# Side-chain variants of a nanobody against bacterial thioredoxin

The target is bacterial thioredoxin: MTTATLLPPPVSVTNDSFATDVLAASERQPVLIDFWASWCGPCKAIAPLVEQIAHERAGRAIVAKIDVDAHPEPAARYGIRSIPTLLIFRDRQVVATMVGVRSKAEILARLDAVLATPRASVSA

The starting nanobody, numbered sequentially and not by an antibody scheme, is: QVQLVESGGGLVQPGGSLRLSCVASGFTFSPETRVLMGWFRQAPGKEREGLSRIDSSPSGTTSYSDSVKGRFTISRDNAKNTVYLQMNSLKPEDTAVYYCARFELDPDYNNYNLYWGQGTQVTVSS

All structures and outcomes here are computational predictions, not laboratory measurements.

## 1. L114->W

The mutation L114->W, in the nanobody's CDR3 loop, is predicted to weaken binding greatly relative to the starting sequence. L114 lies against target R81, S82 and I83 and shares a backbone hydrogen bond with R81. Tryptophan yields no reliable binding arrangement, perhaps because its rigid rings overfill the space.

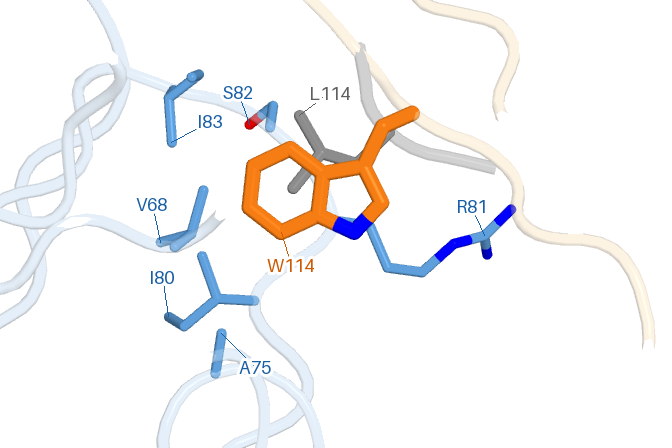
L114->W near target R81, S82 and I83, with the old side chain gray, the new one orange and target residues blue. Each close-up shows one of several predicted models, with close polar atoms joined by dashes; a bond that most other predictions lack is treated as absent in the text.

## 2. N111->S

With N111->S in CDR3, the starting sequence is predicted to be outperformed. Asparagine hydrogen-bonds to target S82, whereas serine only brushes P42, S82, I83, P84 and G100. Binder N110, however, gains packing against target V101, suggesting that the smaller residue lets the loop settle better. This variant becomes the parent sequence for subsequent mutations.

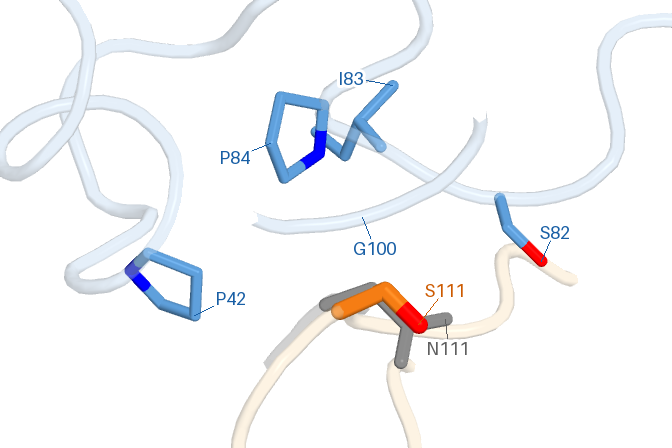
N111->S among target P42, S82, I83, P84 and G100.

## 3. L114->K

The L114->K variant is expected to bind far less tightly than the parent sequence. Leucine now contacts target W39, R81 and I83, while lysine gives no dependable complex. A positive charge is probably costly among nonpolar groups and beside an arginine.

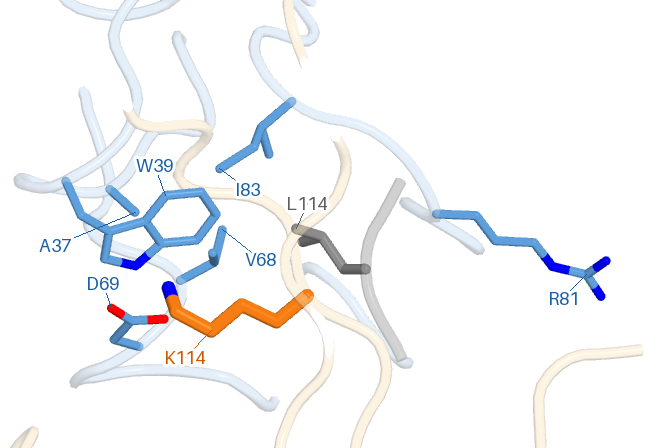
L114->K overlaid on the parent's pose, near target W39, R81 and I83.

## 4. F103->Y

For F103->Y in CDR3, the prediction is weakened binding. Both rings rest against target W39, so the contacts do not explain the loss. One possibility is that the added hydroxyl loses water without finding a partner.

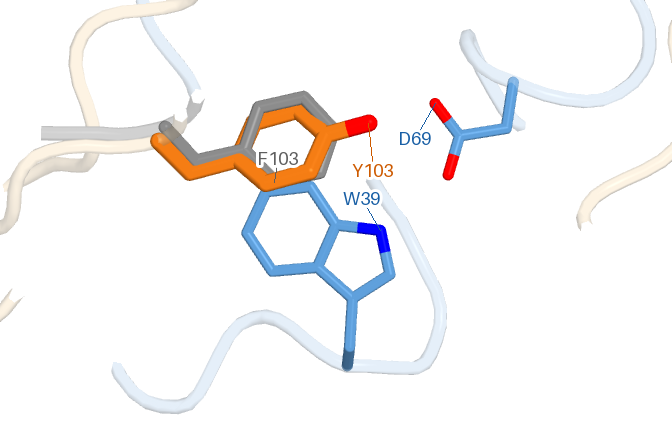
F103->Y beside target W39 and D69.

## 5. F103->P

If F103->P is made, the parent sequence is predicted to remain much the better binder. The ring that meets target W39 is removed, and the nanobody can no longer be placed with confidence. Proline may also distort the base of CDR3.

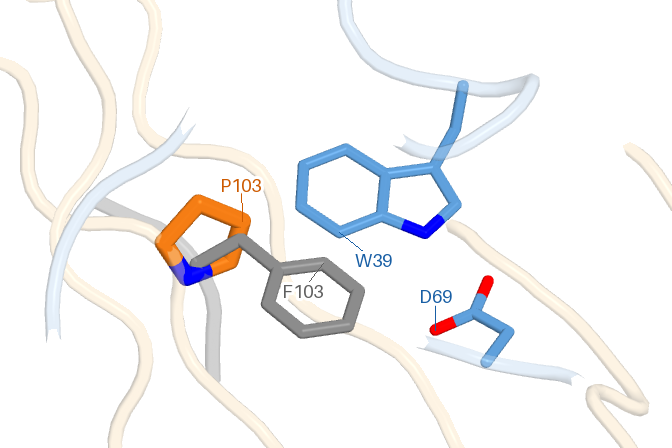
F103->P with target W39 and D69.

## 6. L114->D

The L114->D variant is expected to bind much more weakly than the parent sequence. Leucine's packing against target W39, R81 and I83 gives way to an uncertain arrangement. Since both charges and a bulky aromatic fare badly, this site appears to prefer a medium-sized hydrophobic residue.

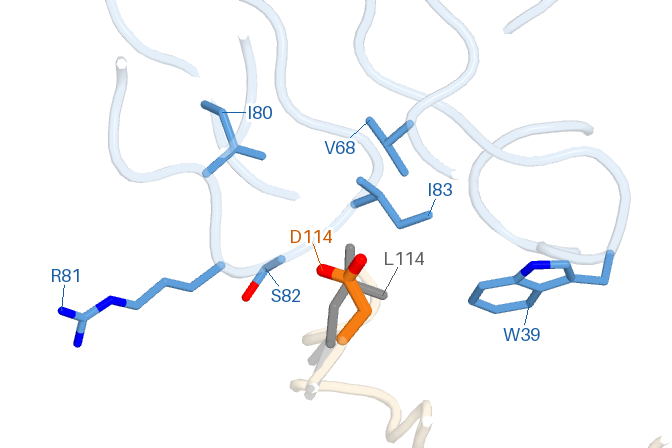
L114->D overlaid on the parent's pose, near target W39, R81, S82 and I83.

## 7. P31->S

The CDR1 mutation P31->S leaves predicted binding essentially unchanged. Neither residue makes a persistent contact with thioredoxin, which probably explains why exchanging a rigid ring for a small polar group matters little. The parent sequence keeps P31.

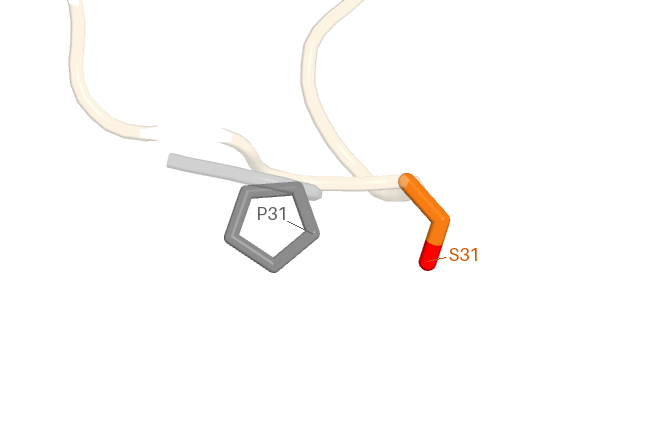
P31->S, with no target residue close enough to be drawn.

## 8. R53->Y

If R53->Y is introduced in CDR2, the parent sequence is predicted to be the stronger binder by far. R53 lies against target W39 and, in the starting design, also forms a salt bridge with target D69. Tyrosine gives no well-defined complex, possibly because it lacks arginine's flexibility and positive charge.

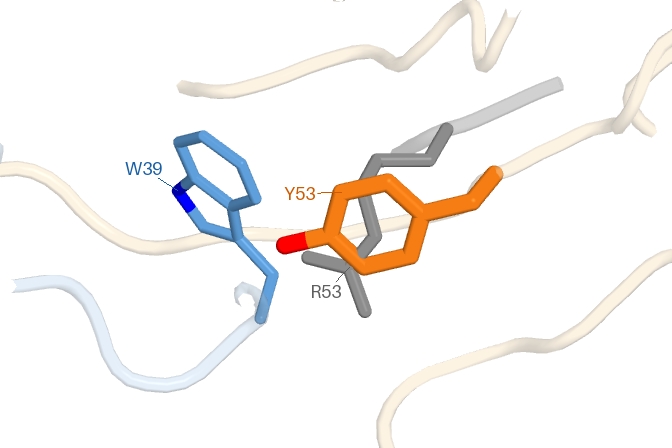
R53->Y beside target W39.

## 9. Y112->P

The CDR3 variant Y112->P is expected to bind far less tightly than the parent sequence. Y112 covers target W39, C40 and P42, at thioredoxin's active-site motif, and its backbone hydrogen-bonds to that of target I83. No reliable pose emerges with proline, which lacks an amide hydrogen and may disrupt that pairing along with the packing.

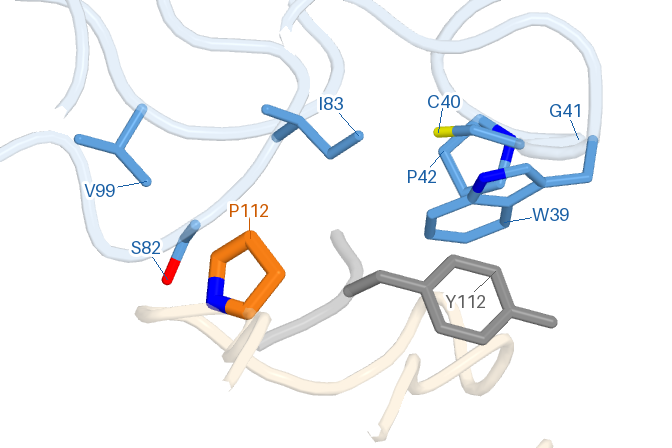
Y112->P overlaid on the parent's pose, near target W39, C40, P42 and I83.

## 10. Y112->R

For Y112->R, computed binding is greatly weakened. Tyrosine's contacts with target W39, C40, P42 and I83 are replaced by no convincing alternative. Arginine can make the same backbone bonds, so the likelier problem is its long, charged side chain on a nonpolar patch.

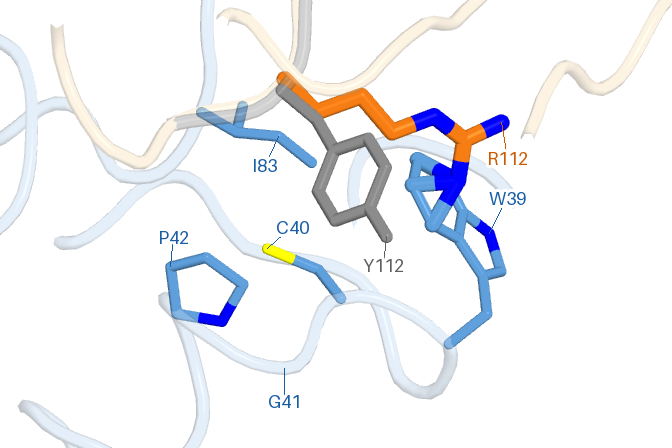
Y112->R beside target W39, C40, P42 and I83.

## 11. S111->I

With S111->I, the parent sequence is predicted to stay well ahead. Serine sits lightly against target P42, S82, I83, P84 and G100, whereas isoleucine leaves the nanobody's placement uncertain. Bulk that branches next to the backbone may be hard to accommodate here.

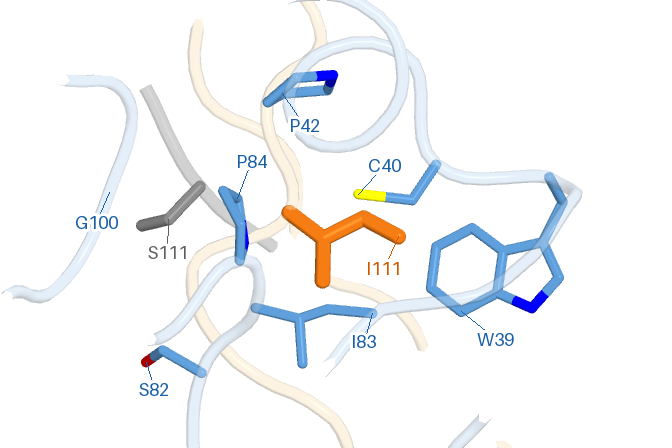
S111->I overlaid on the parent's pose, among target P42, S82, I83, P84 and G100.

## 12. Y112->V

The Y112->V variant is expected to bind less tightly than the parent sequence. Valine preserves the packing against target W39, C40 and P42 and the backbone bond to I83. Its nonpolar character may explain why the loss is milder than with arginine, although it presumably covers the patch less fully than tyrosine.

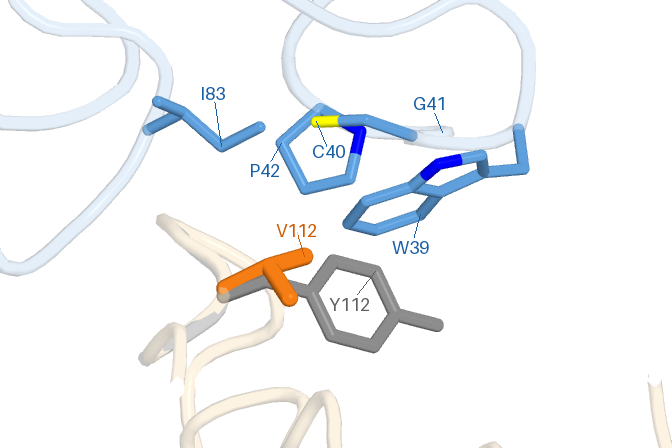
Y112->V beside target W39, C40, P42 and I83.

## 13. L105->Y

The CDR3 mutation L105->Y improves predicted binding. Leucine and tyrosine each only graze target P42, so direct contacts do not account for the gain. Binder Y109 newly packs against target V99, which suggests an indirect effect on loop shape. The variant, carrying S111 and Y105, becomes the parent sequence.

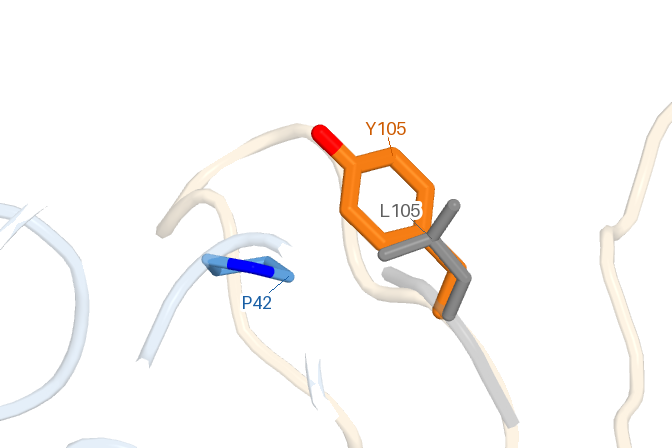
L105->Y near target P42.

## 14. Y109->V

If Y109->V is made in CDR3, the parent sequence is predicted to be roughly matched. Valine loses the packing against target V99 but keeps a backbone hydrogen bond with V101. The V99 contact thus seems dispensable, and is unlikely to explain round 13 alone. Y109 is retained.

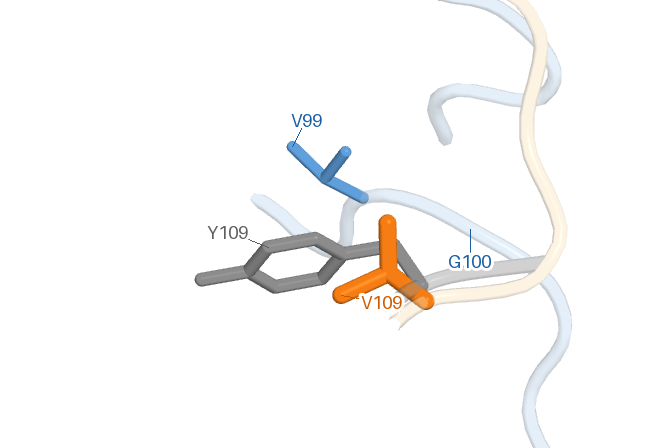
Y109->V beside target V99 and G100.

## 15. S111->M

The S111->M variant is expected to bind more weakly than the parent sequence. Where serine makes only glancing contact, methionine presses against target S82, V99 and G100. Binder N113 gains a hydrogen bond to target S82, while binder Y109 loses its packing on V99. A flexible, unbranched chain may fit more easily than isoleucine yet still displace the loop.

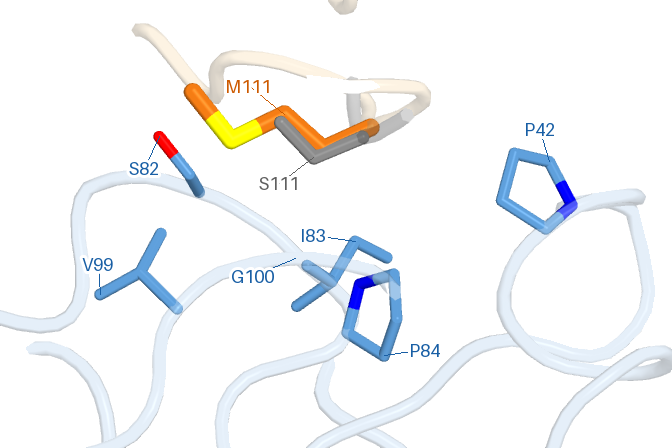
S111->M near target S82, V99 and G100.

## 16. S111->R

For S111->R, the prediction is weakened binding. Arginine replaces serine's light contacts with packing against target S82. Binder R53 gains a salt bridge to target D69, and binder Y112 and L114 gain contacts with target C40 and S82, respectively. However, binder Y109 and N110 lose their hold on target V99 and V101, including the backbone bond. Shifting this stretch of CDR3 apparently costs more than the additions return.

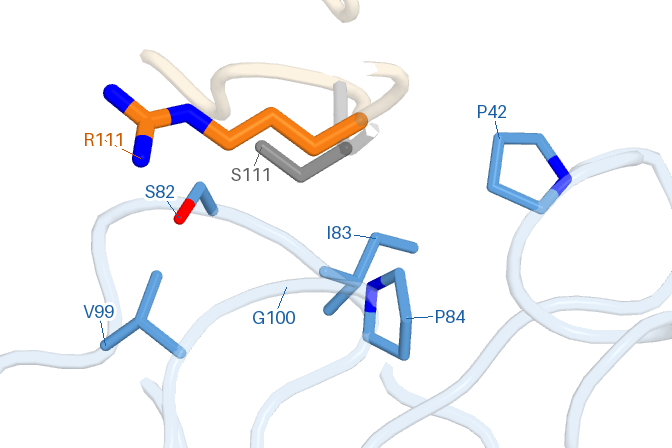
S111->R near target S82, V99 and G100.

## What thioredoxin favors in a binder

The best design combines N111->S and L105->Y and is predicted to bind far better than the start, with a confidently modelled interface: QVQLVESGGGLVQPGGSLRLSCVASGFTFSPETRVLMGWFRQAPGKEREGLSRIDSSPSGTTSYSDSVKGRFTISRDNAKNTVYLQMNSLKPEDTAVYYCARFEYDPDYNSYNLYWGQGTQVTVSS

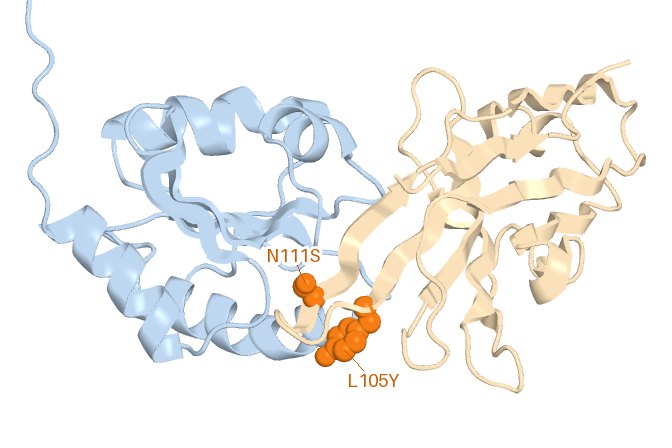
The final complex, with thioredoxin pale blue, the nanobody pale orange and the side chains from N111->S and L105->Y as orange spheres.

The predictions favor a binder that surrounds target W39, here with L36, R53, F103, Y112 and L114. CDR3 adds backbone hydrogen bonds from Y109, Y112 and L114 to target V101, I83 and R81, respectively. Framework residues F40, E47 and R48 meet the target's V68 to P72 segment, though no round tests them.

Among the residues compared, the preferred binder side chains are leucine at 114, phenylalanine at 103, tyrosine at 112 and arginine at 53. Small serine suits 111, and tyrosine helps at 105, probably indirectly. Position 109 tolerates valine and position 31 serine.

The predictions disfavor charge at 112 or 114, tryptophan at 114, proline at 103 or 112, tyrosine at 53 or 103, and a smaller valine at 112. They also disfavor bulk at 111, even where it creates new contacts.